User: The surface this antibody covers is mostly loops, with a little strand, on a CPCC family cysteine-rich protein from Bacillales.

Target: MQREKCPCCGFPTLDERGGYDICELCNWEDDGQDDLYADEVWGGPNGDYSLTEARRNFNKHLIMYRDNINILSQTDKKLKPKRS

Starting antibody: VH: EVQLQESGPSLVKPSQTLSLTCSVTGDSVSSRQWSWIRKFPGNKLEYMGYIDYIGDTLYHPSLKSRISITRDTSKNQYYLQLNSVTTEDTATYYCARTYGPYWGQGTSVTVSS VL: DIVLTQSPATLSVTPGDSVSLSCRASQSVNRALHWYQQKSHESPRLLIKYIDLLMSGIPSRFSGSGSGTDFTLSINSVETEDFGMYFCQQSVSDLFTFGGGTKLEIK

Predicted structure:
Amino acid sequence: MQREKCPCCGFPTLDERGGYDICELCNWEDDGQDDLYADEVWGGPNGDYSLTEARRNFNKHLIMYRDNINILSQTDKKLKPKRS
Amino acid sequence: EVQLQESGPSLVKPSQTLSLTCSVTGDSVSSRQWSWIRKFPGNKLEYMGYIDYIGDTLYHPSLKSRISITRDTSKNQYYLQLNSVTTEDTATYYCARTYGPYWGQGTSVTVSS
Amino acid sequence: DIVLTQSPATLSVTPGDSVSLSCRASQSVNRALHWYQQKSHESPRLLIKYIDLLMSGIPSRFSGSGSGTDFTLSINSVETEDFGMYFCQQSVSDLFTFGGGTKLEIK
Repeated sequence: MQREKCPCCGFPTLDERGGYDICELCNWEDDGQDDLYADEVWGGPNGDYSLTEARRNFNKHLIMYRDNINILSQTDKKLKPKRS
Repeated sequence: EVQLQESGPSLVKPSQTLSLTCSVTGDSVSSRQWSWIRKFPGNKLEYMGYIDYIGDTLYHPSLKSRISITRDTSKNQYYLQLNSVTTEDTATYYCARTYGPYWGQGTSVTVSS
Repeated sequence: DIVLTQSPATLSVTPGDSVSLSCRASQSVNRALHWYQQKSHESPRLLIKYIDLLMSGIPSRFSGSGSGTDFTLSINSVETEDFGMYFCQQSVSDLFTFGGGTKLEIK
């Protein structure tokens, strides 16, 4: 089955767009955002990150998060931080 | 096509455990986040909790002492257990893929002696 | 918990009327505010996700608007199949909550 490209990192890591898959490379959880809404913070599973910021962070250090985010379980499976 | 179906008893006695099964077809239980929601008489909806793609759970605080959500990925099912039920747990119970749009048909559960 | 307060509790209208249903959040939910319809003896049906994104198969007479804490579901020219319950739901927090609902009924 051909995989879809993650809107954050551009790699084919998703089963479908907008299906809430978590990209294994950048940890973006795909709620269906794309270029049109990229500058907006949607506040869903990606917290206070916009897609534009997530893309910039990935280009900078290969993950959607800001530098100070501690990524647990990098050797197993990347986990989304719980949202309070 | 993603489909969910609830199954379990329609009548449970007070103080017993309510156990429900959600059977999923068209998607993998291990690849998504899955929820239980209930609707009370009087049309109030309560989000009970979820199990995520790695098996971690989150529960509504009012239920935390007596709720358990589990899964069996080999059967492509996930489950609800609610301990020590009272008549206030009488509701229609739904399983759903978290964030929608896929919901089961719902199963009516009455807690009565 | 994020409390969602819907008003009015009941809205009685004649088919062809246009209506607006209110949902107010106790704190900001960003764009993570969604609308469901539930008719008698049916599962909830997702109408609109993320304030204003209409789900596939939902008639264009439904629309959503708002931001932050104040949100509106609008139905332009209510049809007989639109009567039922309407709920808002937030997903900004992992503890998802629903509003108390608005009943749309025939006058």

What touches what?

Reply: The heavy chain meets target Y20, D21, I22 and P45, while the light chain covers target D31, the stretch from Y37 to G43, and R83. Numbering is sequential along each chain; antibody residues are marked heavy or light, and all others are the target's. Every structure and outcome here is a computed prediction, not a laboratory measurement.

User: The first trial makes light N30L, A32Y, S91M and V92W. Light N30 and V92 rest on G43, light A32 bonds backbone to backbone with W42, and light S91 hydrogen-bonds to R83 through its backbone. What happens?

Reply: Predicted binding is far weaker, and no reliable complex emerges. The larger side chains may crowd the target loop, though no single swap can be blamed.

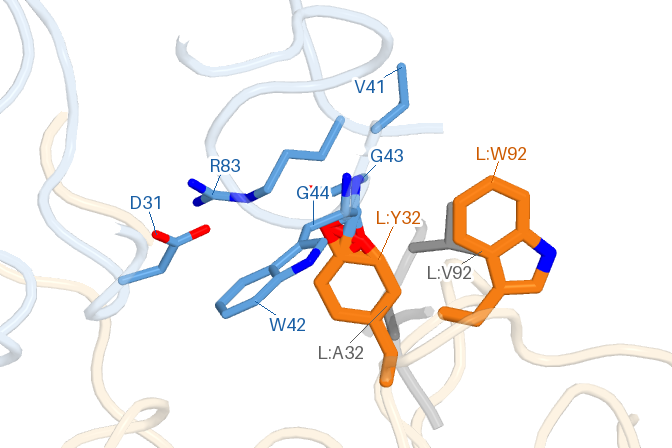
Light A32Y and V92W near target W42, G43 and R83, with old side chains gray, new ones orange and target residues blue. Here and below, any dashes link polar atoms that lie close in one sampled model; the text counts only contacts that most of the models share.

User: What about light V92N and D94N? The valine lies against G43, and the aspartate forms a salt bridge and hydrogen bonds with R83.

Reply: The pair is predicted to improve binding, and this design becomes the baseline. The antibody shifts: light N92 only grazes G43 and G44, light N94 has no stable partner, and light N30 gains V41. With the salt bridge gone, the contacts do not explain the gain.

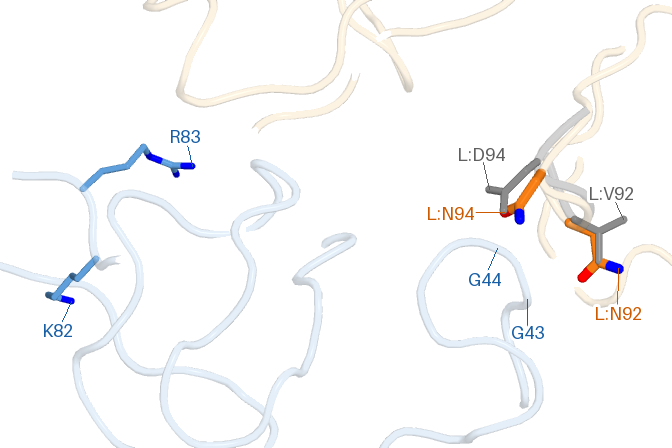
Light D94N and V92N beside target G43, G44 and R83.

User: Next is heavy R32W with light N30Y, A32W and Y50N. Heavy R32 pairs with D21, light N30 and A32 contact V41 to G43, and light Y50 bonds to Y20 and leans on D31 and W42.

Reply: This scores far below the baseline, without a dependable docked structure. Added bulk, the lost salt bridge or the lost tyrosine could each contribute.

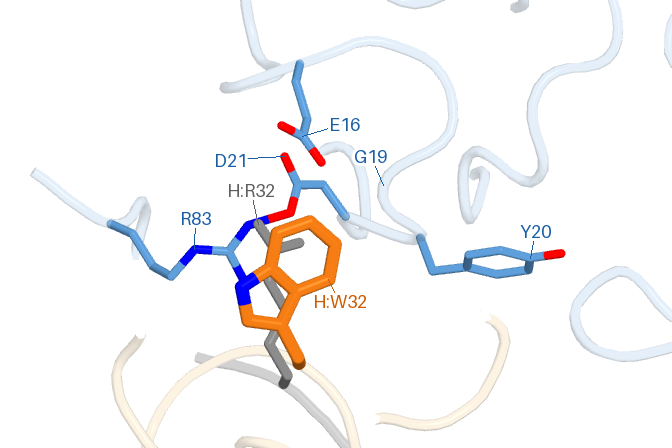
Heavy R32W, overlaid on the earlier pose, near target G19, Y20 and D21.

User: And heavy R32S with light N92I? Besides D21, the arginine bonds to the G19 backbone and sits near the like-charged R83; the asparagine skims G43 and G44.

Reply: These swaps are predicted to weaken binding sharply. In a shifted pose, heavy S32 just brushes I22 and light I92 brushes R83. Heavy D56 gains a salt bridge with K82, but that apparently cannot offset losing the D21 pairing and other contacts.

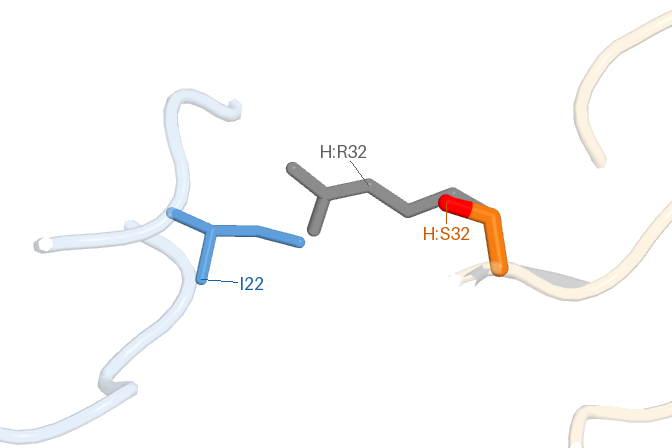
Heavy R32S near target I22, with the old binder overlaid on the new pose.

User: How do heavy R32H and light N92L fare, replacing the same D21 partner and glycine neighbor?

Reply: The result is inferior by the score. The antibody moves, heavy H32 rests on I22 instead of D21, and light L92 holds nothing steadily. As in the previous trial, light N30 loses V41 and light R31 its packing on E40, so a looser fit along that loop may be responsible.

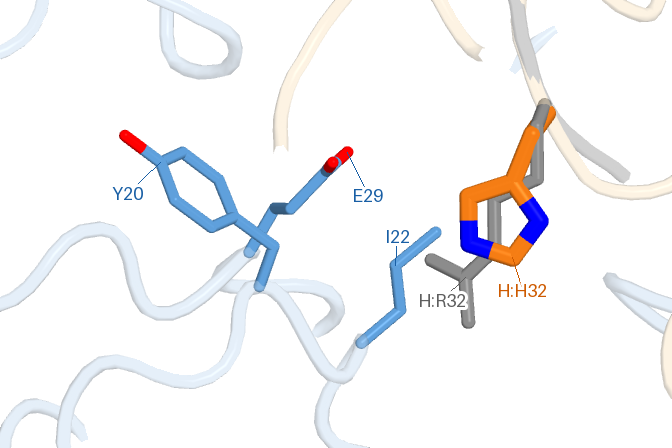
Heavy R32H near target Y20, I22 and E29, with the old binder overlaid on the new pose.

User: Heavy P101M and light S93G replace residues with no lasting target contact. What follows?

Reply: Predicted binding is essentially unchanged, so the baseline stays. Heavy M101 finds no partner and light G93 only grazes R83 and S84, which suggests neither matters much in this pose.

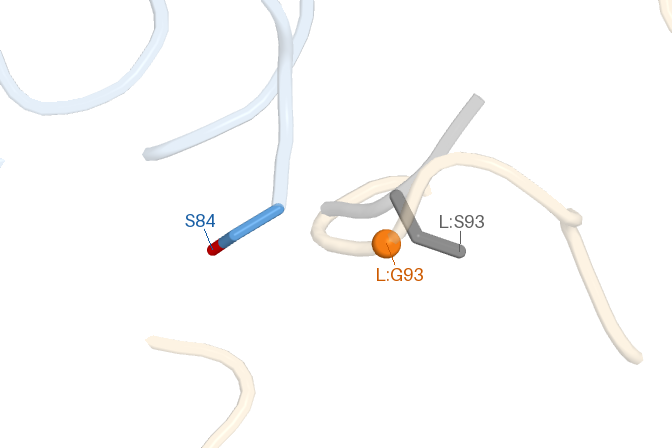
Light S93G beside target S84.

User: What of heavy I54K and Y99K? The isoleucine brushes K80, and the tyrosine sits against Y20 and P45.

Reply: They are predicted to impair binding severely, and no trustworthy pose remains. Lysine probably replaces ring-on-ring packing poorly, and added positive charge near the target's lysines may also hurt.

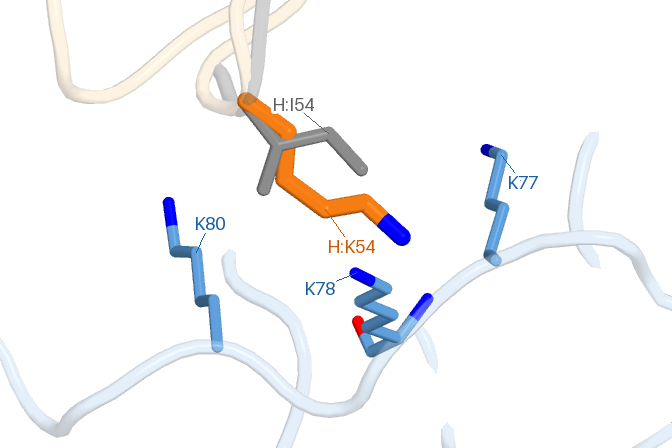
Heavy I54K, overlaid on the earlier pose, near target K77, K78 and K80.

User: Another trial has heavy D56Y and light N92Y. The aspartate has no steady partner, and the asparagine skims G43 and G44.

Reply: The design scores far below the baseline. Heavy Y56 still holds nothing; light Y92 presses on G43, and light N30 loses V41. Every bulky or hydrophobic replacement at light 92 has accompanied a loss, hinting that this spot suits something small and polar.

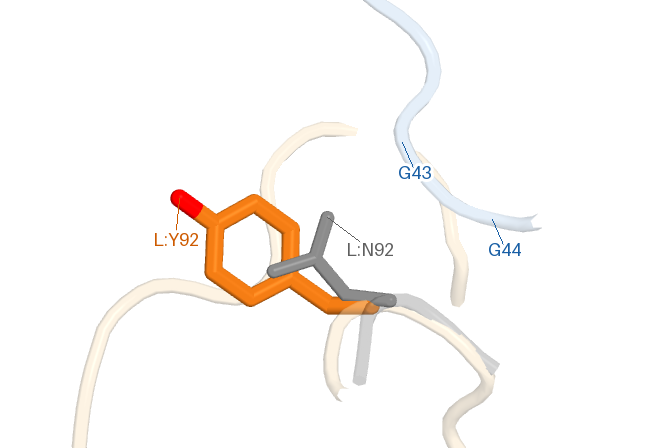
Light N92Y beside target G43 and G44.

User: Consider heavy I54S and P101M with light K49R and S91D. Heavy I54 grazes K80, heavy P101 has no stable contact, light K49 grazes D31, and light S91 grazes G44.

Reply: Predicted binding is stronger, and all four swaps enter the baseline. The pose shifts, and light R49, a framework residue, hydrogen-bonds to Y20 and the backbones of G18 and D31. Heavy M101 now lies on G19 and Y20, while heavy S54 and light D91 touch little. The network around Y20 plausibly drives the gain, though no swap is isolated.

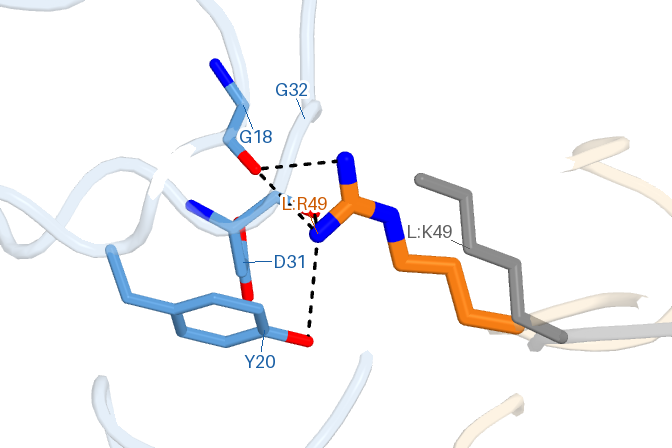
Light K49R among target G18, Y20, D31 and G32.

User: What about heavy Y99D and light Y50R? Heavy Y99 covers Y20, G44 and P45 and bonds to R83; light Y50 bonds to D31 and leans on W42.

Reply: The pair is predicted to weaken binding greatly, leaving no credible placement. Charges that look complementary to R83 and D31 apparently cannot stand in for the aromatic rings.

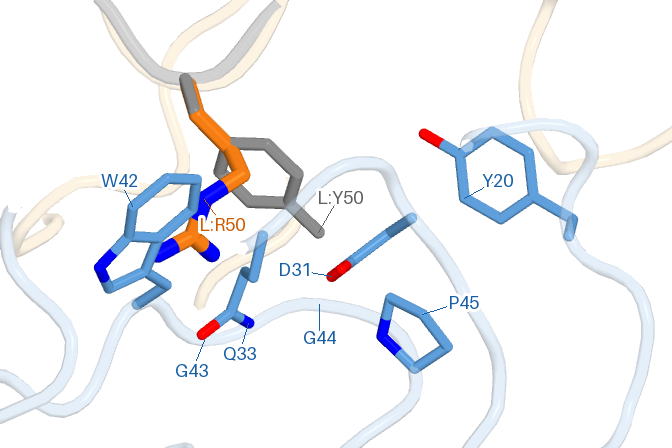
Light Y50R, overlaid on the earlier pose, near target Y20, D31 and W42.

User: Now heavy R32H comes with light N30T. The arginine binds D21 and the Y20 backbone, and the asparagine brushes V41 and W42.

Reply: It scores about level with the baseline, which is kept. Heavy H32 hydrogen-bonds to D21, light T30 bonds to the W42 backbone, and light R31 regains its salt bridge with E40. A hydrogen bond to D21 seems to suffice in this setting.

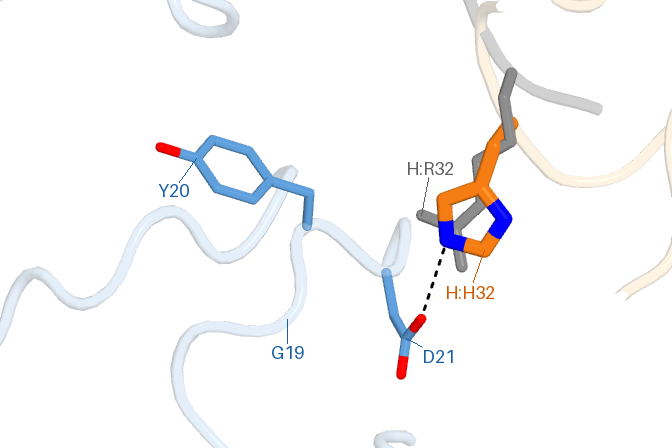
Heavy R32H beside target G19, Y20 and D21.

User: And heavy Y53W and Y102L with light N30Q and R49G? Heavy Y53 contacts I22, E29 and K80, heavy Y102 grazes E16, light N30 brushes V41 and W42, and light R49 holds G18, Y20 and D31.

Reply: Predicted binding is weaker. Heavy W53 lies on K80 and P81, light Q30 skims V41, and heavy L102 and light G49 hold nothing. Heavy M101 also loses G19 and Y20, so dismantling that network is a likely cause.

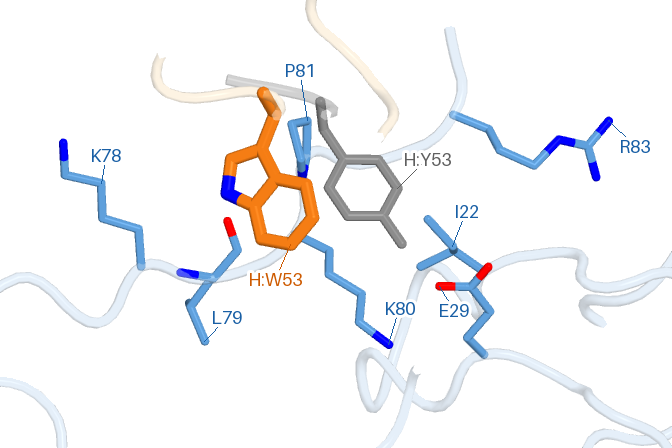
Heavy Y53W near target I22, E29, K80 and P81.

User: How does heavy R32H do with light L53Q? The arginine binds D21 and the Y20 backbone, and the leucine rests on W42.

Reply: This design is superior by the score and becomes the baseline. Heavy H32 bonds to D21 and packs against Y20, while light Q53 keeps W42. Light R31 recovers E40, and light N94 bonds to the R83 backbone. Since the histidine made no net difference alongside light N30T, the glutamine may contribute, perhaps by suiting a polar rim.

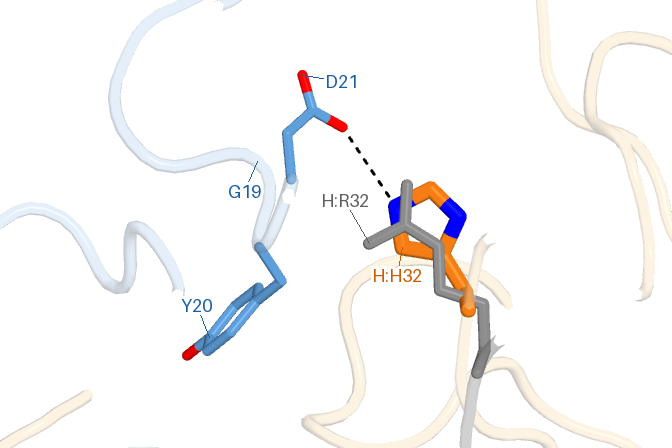
Heavy R32H next to target G19, Y20 and D21.

User: Take heavy Y53I and Y99W with light R31I and Y50M. Heavy Y53 contacts I22, K78 and K80, heavy Y99 covers Y20 and P45, light R31 holds Y37, E40 and W42, and light Y50 meets D31 and W42.

Reply: The set is predicted to impair binding drastically, with no convincing complex. Hydrophobic replacements give up the E40 salt bridge and the tyrosine hydroxyls together, so the likely causes cannot be separated.

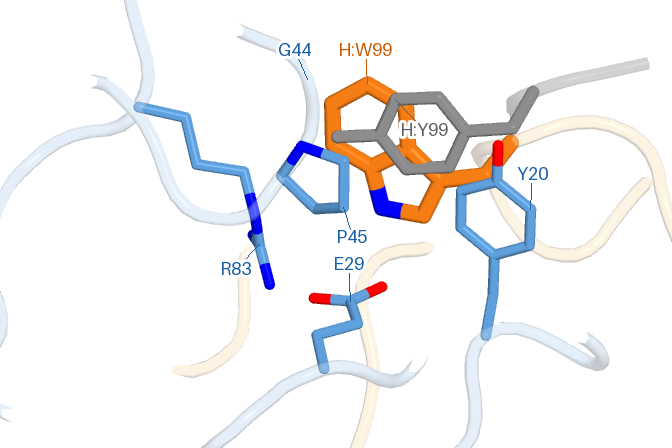
Heavy Y99W, overlaid on the earlier pose, near target Y20, G44, P45 and R83.

User: What about light N30T and Y50L? The asparagine rests on V41, and the tyrosine bonds to D31 and packs against D31 and W42.

Reply: They score far below the baseline. Light T30 again bonds to the W42 backbone; light L50 keeps W42 but loses D31, and light R31 loses its packing on Y37 and E40. The threonine was tolerated earlier, making the missing tyrosine the likelier cause.

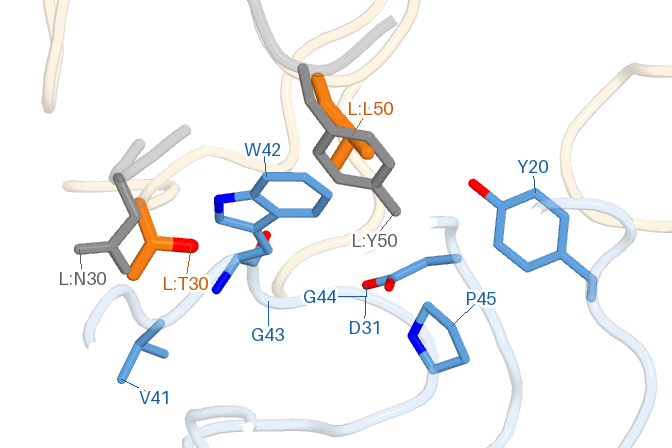
Light Y50L and N30T near target D31, V41 and W42.

User: And heavy M101E with light R31Y, Y50F and D91N? Heavy M101 lies on G19 and Y20, light R31 holds Y37, E40 and W42, light Y50 meets D31 and W42, and light D91 bonds through its backbone to R83.

Reply: Predicted binding is much weaker, and no pose can be trusted. Phenylalanine lacks the hydroxyl for D31, tyrosine cannot form the E40 salt bridge, and glutamate puts charge at a packing site; any could matter.

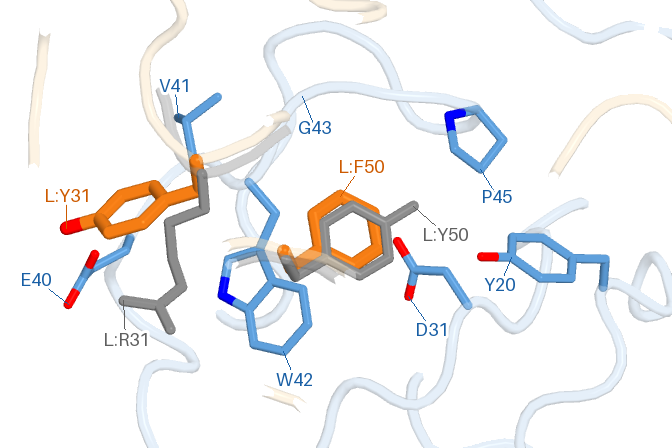
Light R31Y and Y50F, overlaid on the earlier pose, near target D31, E40 and W42.

User: Which design is best overall?

Reply: The one carrying heavy R32H, I54S and P101M with light K49R, L53Q, S91D, V92N and D94N. It scores far above the start, and its interface is predicted with confidence.

Final antibody: VH: EVQLQESGPSLVKPSQTLSLTCSVTGDSVSSHQWSWIRKFPGNKLEYMGYIDYSGDTLYHPSLKSRISITRDTSKNQYYLQLNSVTTEDTATYYCARTYGMYWGQGTSVTVSS VL: DIVLTQSPATLSVTPGDSVSLSCRASQSVNRALHWYQQKSHESPRLLIRYIDQLMSGIPSRFSGSGSGTDFTLSINSVETEDFGMYFCQQDNSNLFTFGGGTKLEIK

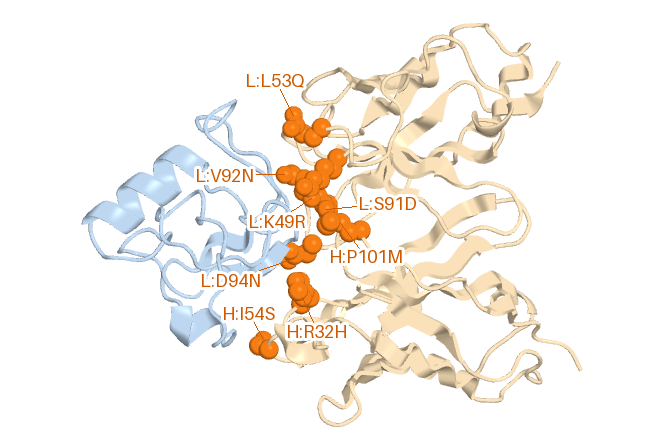
The final complex, with the target pale blue, the antibody pale orange and changed side chains as orange spheres.

User: What does this target want from a binder?

Reply: The predictions favor a close fit around Y20 and W42. Around Y20, they favor tyrosine at heavy 99, flexible hydrophobic methionine at heavy 101, hydrogen-bonding arginine at light 49, and histidine or arginine at heavy 32 to engage D21. Around W42, they favor tyrosine at light 50 reaching D31, arginine at light 31 pairing with E40, glutamine at light 53, and small alanine at light 32 bonding through its backbone. Heavy Y53 covers I22, K78 and K80, while light D91 and N94 hydrogen-bond with R83.

They disfavor bulky side chains at light 30, 32 and 92, charge at heavy 99, and replacing light Y50 or R31. Because the swaps came in groups, these preferences are inferences, with light Y50 among the best supported.